A binder at this site on prefoldin subunit alpha, from a Nitrososphaerales archaeon, faces a mixed chemical problem. It must cover a helix on which small nonpolar side chains lie among charged ones, and also satisfy the backbone hydrogen-bonding groups along a neighbouring strand. Every structure and binding effect described here is a model prediction, and experiments might disagree.

The target: MSDQERIQSLAMELRMLEGYFGEINTRESLLARAIVESRAALEAIRSFPSNETSDVLVPIGGGVFIEVSAKPPDKLLVSIGADVMIEKTKDGAVSFLEERIKELENAISNLEGQKAELAKRIESNRAIISSILEKQKKTQ

The starting 68-residue minibinder: MRFRPEDAERVSEEEFKRLLRELSQEPLPFAFRLKDGSFKALFEREDGRLVLLVYNAKSDEYYVIYDR

Computed backbone of the complex, before any changes:
Amino acid sequence: MSDQERIQSLAMELRMLEGYFGEINTRESLLARAIVESRAALEAIRSFPSNETSDVLVPIGGGVFIEVSAKPPDKLLVSIGADVMIEKTKDGAVSFLEERIKELENAISNLEGQKAELAKRIESNRAIISSILEKQKKTQ
Amino acid sequence: MRFRPEDAERVSEEEFKRLLRELSQEPLPFAFRLKDGSFKALFEREDGRLVLLVYNAKSDEYYVIYDR
Repeated sequence: MSDQERIQSLAMELRMLEGYFGEINTRESLLARAIVESRAALEAIRSFPSNETSDVLVPIGGGVFIEVSAKPPDKLLVSIGADVMIEKTKDGAVSFLEERIKELENAISNLEGQKAELAKRIESNRAIISSILEKQKKTQ
Repeated sequence: MRFRPEDAERVSEEEFKRLLRELSQEPLPFAFRLKDGSFKALFEREDGRLVLLVYNAKSDEYYVIYDR
């Protein structure tokens, strides 16, 4: 296989690997977003007064809020996906969100491992291409 | 992670007002206030990190808590 054919093959593989790396980055971003949302909800639940009425800012979209007087809730409605909601106590909702955050963190950790492996292959391909080009420069 | 009390940074009222102005354009996932004037507001910064601003009216103390 000629050096030119080797470079073309490695460049094709490099582009494919960079594509996979980008897909993993996108998935990581979505999971990271889910973590931020879950942590915000967790903090809201933990911060909510347990024994007095409070004024809560409720978003209605487009950066617009209404102020709502709220008594401490006995139960919370928690979305579990597929447009299904279940009632949970405050402690139940906290446990649910903590477990969901843990699951999301584990998924990100797995994706980071996959990214690290792809980065090694990408760097290897780039190094081989550079070596072939440097060899060609010296023989010319 | 979670917001821990040991991570709270006590700040002056002046610094607290400055932070509110800086965060005024950021998303506000929740905020509430109590009858005595105490309040909490959680902001989401551009990098996705959360910042909790707390005023305790009983002690007249201002706190900032960054997520870790």

The binder's first strand pairs with the target's at Asp55 and Leu57, while its sheet lies against the helix. Each round mutates the incumbent, the best design so far.

The opening round combines F30Y and L50F. Binder Phe30 rests against target Glu43, Ala44 and Ser47, and binder Leu50 against target Val36, Arg39 and Ala40. Should these mutations be adopted, the target is predicted to be held far more weakly, so the incumbent stays. No reliable pose emerges. The added hydroxyl or the added bulk might crowd the helix.

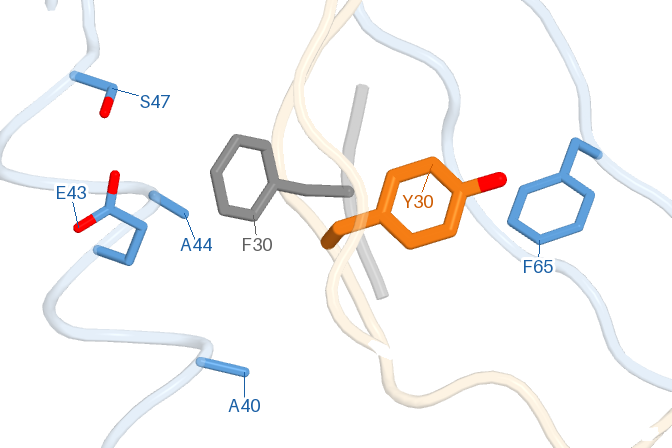
F30Y near target Glu43, Ala44 and Ser47, with the old side chain gray, the new one orange and target residues blue. Dashes in these pictures mark polar contacts in a single prediction; the discussion ignores those that don't recur across predictions.

Round two pairs L50F with P29W, replacing a binder proline that touches only target Ala40. With these mutations, the complex is expected to form more readily, and both are kept. Trp29 spreads across target Val36, Glu37 and Ala40, while Phe50 retains the leucine's partners. The rings probably bury more of the helix. Since Phe50 is tolerated here, suspicion for the previous result falls on Tyr30.

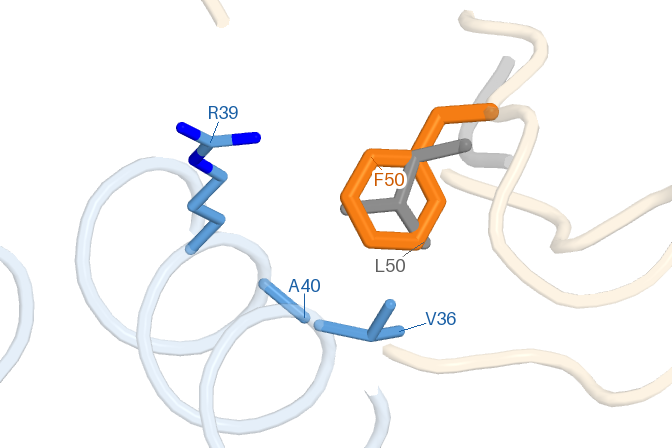
L50F beside target Val36, Arg39 and Ala40.

Next comes A31S, where the binder's alanine packs against target Leu57 and hydrogen-bonds with it backbone to backbone. The variant is modelled to bind more tightly and becomes the incumbent. Ser31 keeps both interactions, and binder Phe32 now reaches target Ala44. Serine may suit an exposed strand edge better, though the contacts hardly explain the gain.

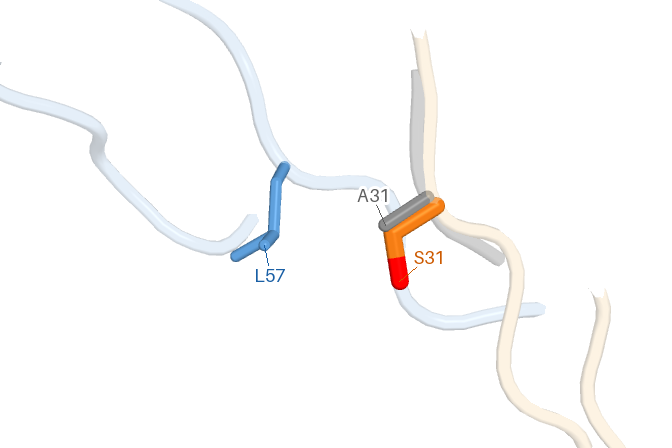
A31S beside target Leu57.

Round four tries F3Y and L52F. Binder Phe3 lies against target Glu43, which binder Leu52 only grazes. With both in place, the target is predicted to be held about equally tightly, and neither is kept. Tyr3 makes a backbone hydrogen bond to target Glu43 and Phe52 packs against it, but aromatic contact apparently offers a carboxylate little.

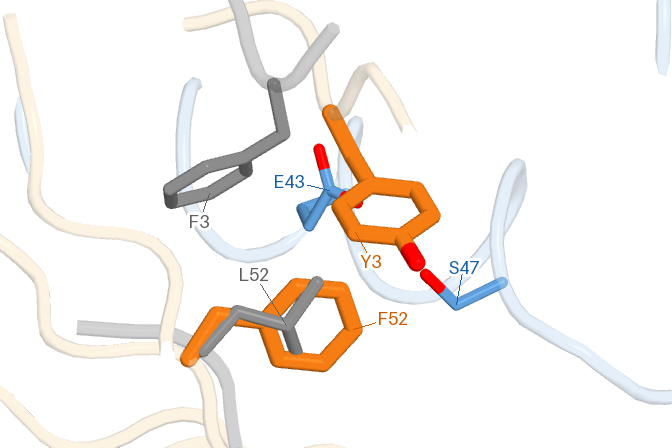
F3Y and L52F near target Glu43 and Ser47.

W29R and F50L replace the binder rings that together cover target Val36, Glu37, Arg39 and Ala40. After these mutations, the complex is expected to form less readily, so the rings stay. Arg29 forms a salt bridge with target Glu37 but sits near the like charge of target Arg33, and both new residues lose target Val36. Repulsion and reduced nonpolar cover plausibly outweigh the bridge.

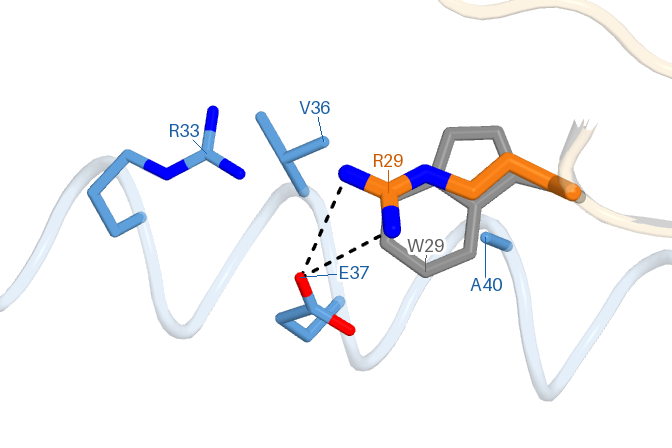
W29R among target Arg33, Val36, Glu37 and Ala40.

Round six brings R33H and L34S. Binder Arg33 pairs its backbone with target Asp55 and forms salt bridges with target Asp55 and Glu67, while binder Leu34 touches target Pro49, Glu52 and Ser54. Predicted binding is much weaker than the incumbent's, and the pair is dropped. No dependable pose is found. Histidine lacks arginine's reach and steady charge, and serine covers little, so either could be responsible.

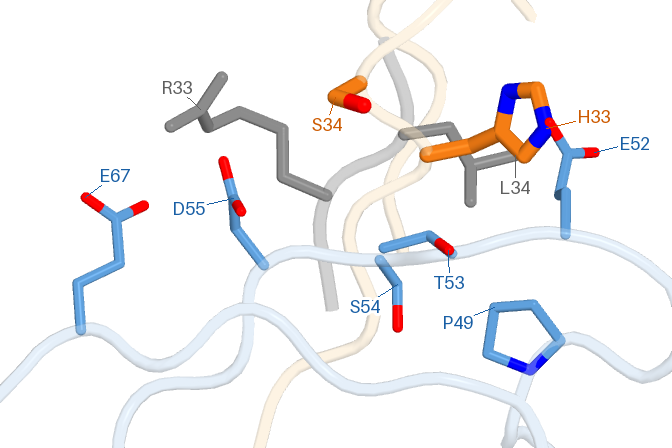
R33H and L34S, laid onto the earlier design's pose, near target Pro49, Glu52, Asp55 and Glu67.

K40L and L42W alter the binder's second strand, where Lys40 brushes target Ser47 and Leu42 sits on target Ala40 and Glu43. Should they be adopted, the modelled hold on the target is far weaker, so they are set aside. The binder cannot be placed with confidence. Tryptophan may be too large for this space, though losing the lysine could also matter.

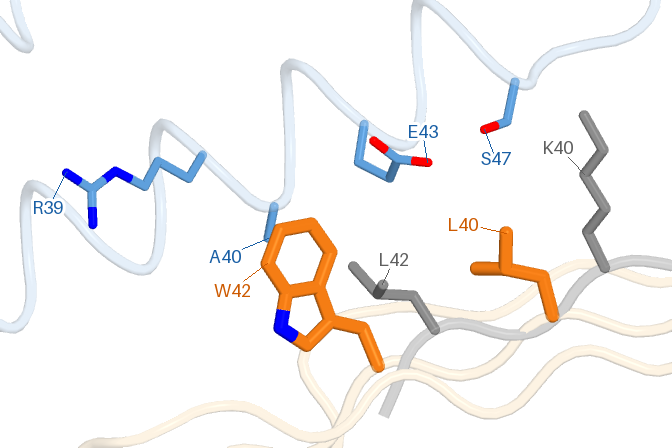
K40L and L42W near target Ala40, Glu43 and Ser47.

Round eight makes the single mutation L28R, in a binder loop where the leucine leans on target Phe65. The complex is predicted to form much less readily, and the leucine stays. No convincing pose remains, which suggests that this nonpolar contact matters and that a charge is a poor substitute.

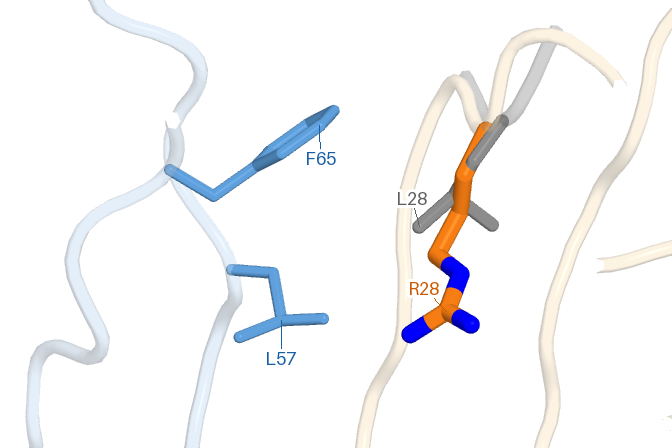
L28R near target Leu57 and Phe65.

F32E and E44P follow. Binder Phe32 nestles among target Ala44, Ser47, Phe48, Pro49 and Val56, and binder Glu44 forms a salt bridge with target Arg33. This variant is computed to bind far less tightly and is discarded. Its placement is uncertain, and there are two plausible causes: a carboxylate in a largely nonpolar pocket, and a proline disrupting a strand.

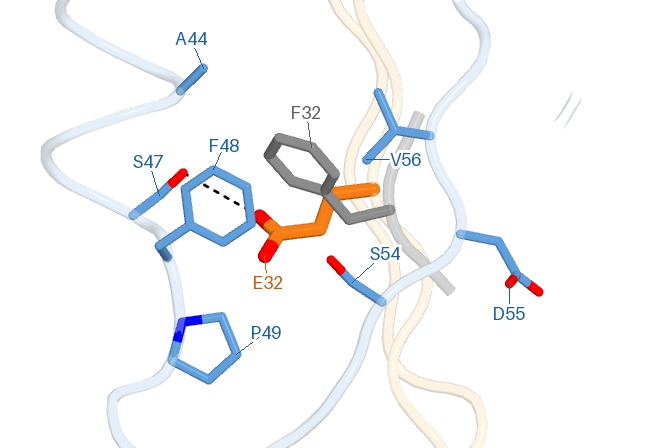
F32E among target Ala44, Ser47, Phe48, Pro49 and Val56.

Round ten tests E44D and F50D, changing the binder's partner for target Arg33 and its ring over target Val36, Arg39 and Ala40. With them, the target is expected to be held more weakly, so the incumbent stands. Asp44 preserves the salt bridge, but Asp50 only skims target Val36, and binder Arg2 comes close to the like-charged target Arg39. Lost cover at position 50 seems the likeliest cost.

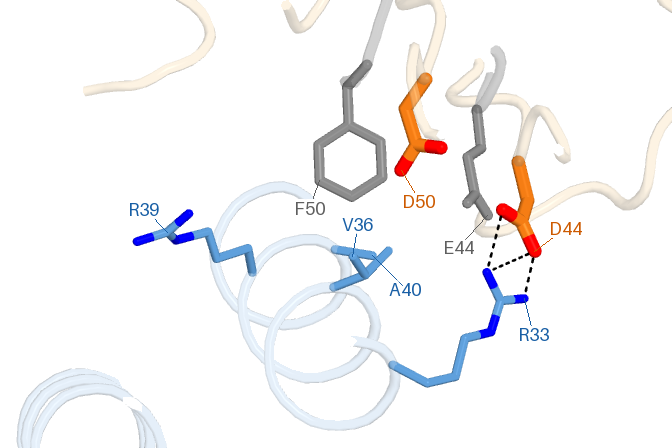
E44D and F50D near target Arg33, Val36, Arg39 and Ala40.

The next mutations are F30L and L52E. Binder Phe30 spans target Glu43, Ala44 and Ser47, while binder Leu52 just reaches that glutamate. The predicted complex forms far less readily, and neither is retained. Leu30 touches only target Ala44, Glu52 faces the like charge of target Glu43, and binder Phe32 slips off target Ala44 and Phe48. Poorer filling and repulsion may both contribute.

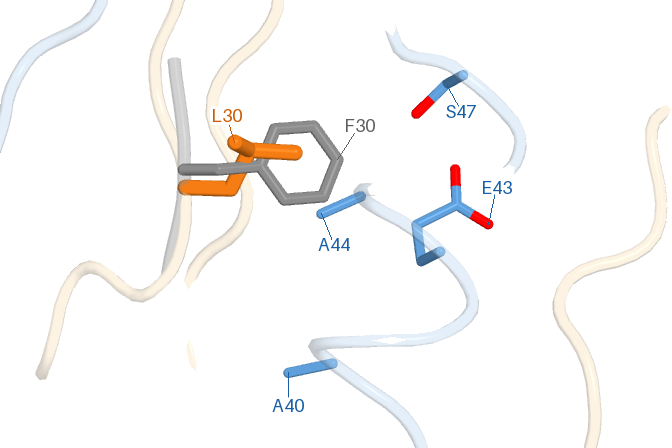
F30L beside target Ala40, Glu43, Ala44 and Ser47.

Round twelve combines R2M and L34Q. Binder Arg2 has no lasting target contact, and binder Leu34 lies along target Pro49, Glu52 and Ser54. The variant is predicted to bind more tightly and takes over as incumbent. Met2 packs against target Arg46, Gln34 keeps target Pro49 while hydrogen-bonding to target Glu52, and binder Lys40 bonds to the backbone of target Ser47. Removing a positive charge near target arginines could help, as could the amide's fit to a polar loop.

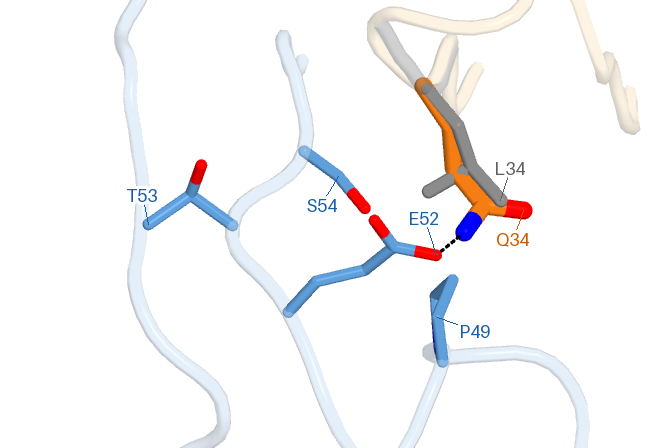
L34Q beside target Pro49, Glu52, Thr53 and Ser54.

W29P and Q34R replace the binder's tryptophan over target Val36, Glu37 and Ala40 and its glutamine bonded to target Glu52. Should both be made, the computed grip is much weaker, so neither goes forward. No trustworthy pose results. The starting design docks with Pro29, so the lost ring may not be the whole explanation, and Arg34 may fit poorly despite the nearby acid.

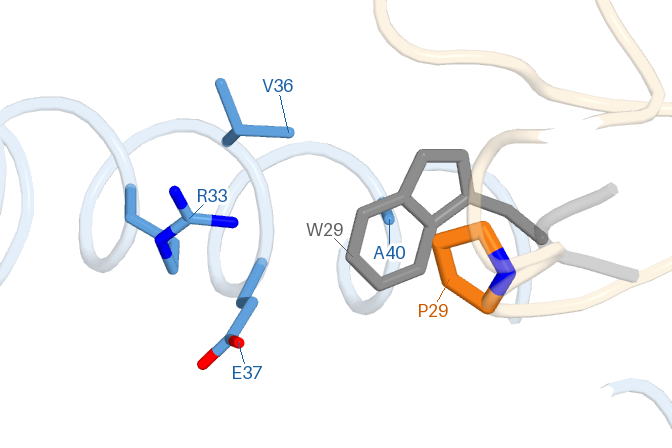
W29P near target Arg33, Val36, Glu37 and Ala40.

Round fourteen tries E44D with L52A. Binder Glu44 bridges to target Arg33, and binder Leu52 lightly touches target Glu43 and Ser47. The complex is expected to form much less readily, leaving the incumbent in place. Neither new residue keeps a steady contact, and the binder loses its backbone bond to target Leu57 and its packing on target Phe65. Asp44 held the bridge in round ten, so shortening both side chains may let the whole binder shift.

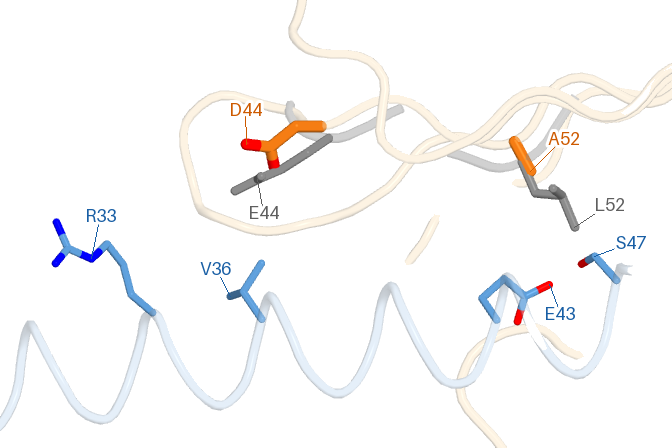
E44D and L52A near target Arg33, Glu43 and Ser47.

K35L and F50P change a binder loop lysine with no stable target contact and the ring covering target Val36, Arg39 and Ala40. Modelled binding is far weaker than the incumbent's, and both are rejected. No clear pose emerges. Proline is the likelier cause, since it removes the ring and a strand's backbone NH together.

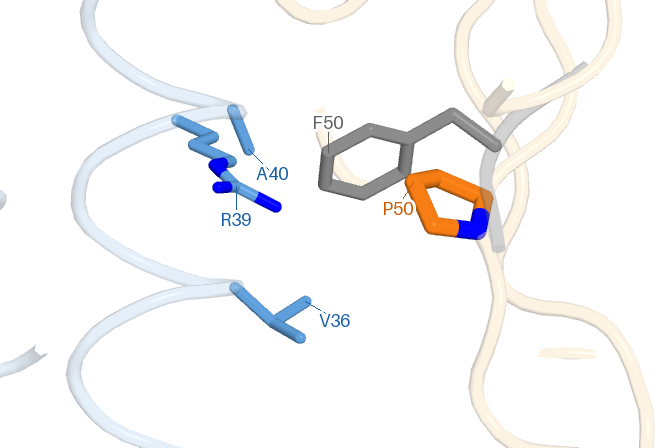
F50P beside target Val36, Arg39 and Ala40.

Round sixteen introduces F32Y and L52K. Binder Phe32 fills the pocket lined by target Ala44, Ser47, Phe48, Pro49 and Val56, and binder Leu52 sits at the fringe of target Glu43 and Ser47. With these mutations, the target is predicted to be held more tightly, and both are kept. Tyr32 preserves the packing and hydrogen-bonds to the backbone of target Ala44. Lys52 forms a salt bridge with target Glu43 and a hydrogen bond to target Ser47. Each appears to give a polar group a suitable partner, though their shares cannot be separated.

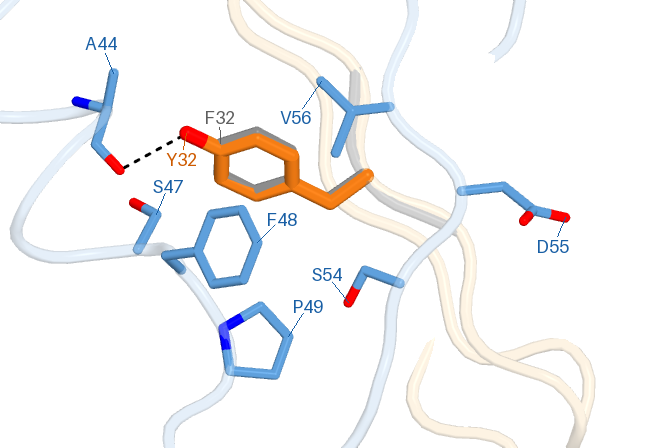
F32Y among target Ala44, Ser47, Phe48, Pro49 and Val56.

This variant is the overall best, carrying R2M, P29W, A31S, F32Y, L34Q, L50F and L52K. Its interface is modelled with confidence, and it is predicted to bind far better than the start.

The final sequence: MMFRPEDAERVSEEEFKRLLRELSQEPLWFSYRQKDGSFKALFEREDGRFVKLVYNAKSDEYYVIYDR

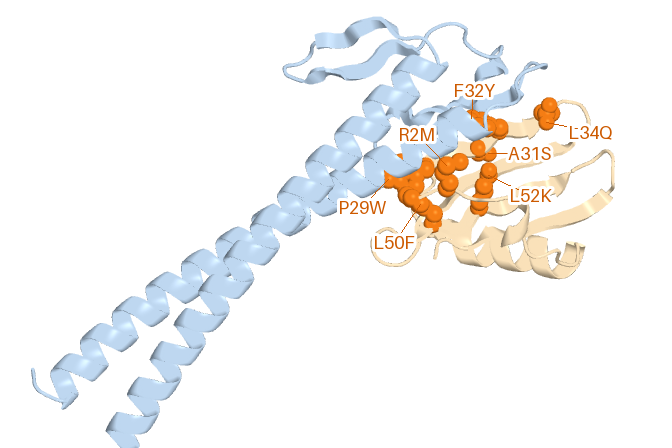
The final complex, with the target pale blue, the binder pale orange and side chains that differ from the start as orange spheres.

The predictions favor a binder that pairs its backbone with target Asp55 and Leu57, through Arg33 and Ser31, and covers the helix with rings. These are tryptophan at binder position 29 and phenylalanine at 50 around target Ala40, phenylalanine at 30 over target Ala44, and tyrosine at 32 in the pocket by target Phe48. Leucine suits position 28, against target Phe65, and position 42, against the helix.

Around this core, they favor matched partners: binder Lys52 for target Glu43, binder Glu44 for target Arg33, binder Arg33 for target Glu67, binder Gln34 for target Glu52, and an uncharged Met2 beside target Arg46. They disfavor charges on the nonpolar contacts, like charges face to face, prolines introduced into the strands, and smaller replacements for the rings. Extra bulk at 30 or 42 also looks risky, although, like most of these preferences, that inference rests on mutations made in pairs.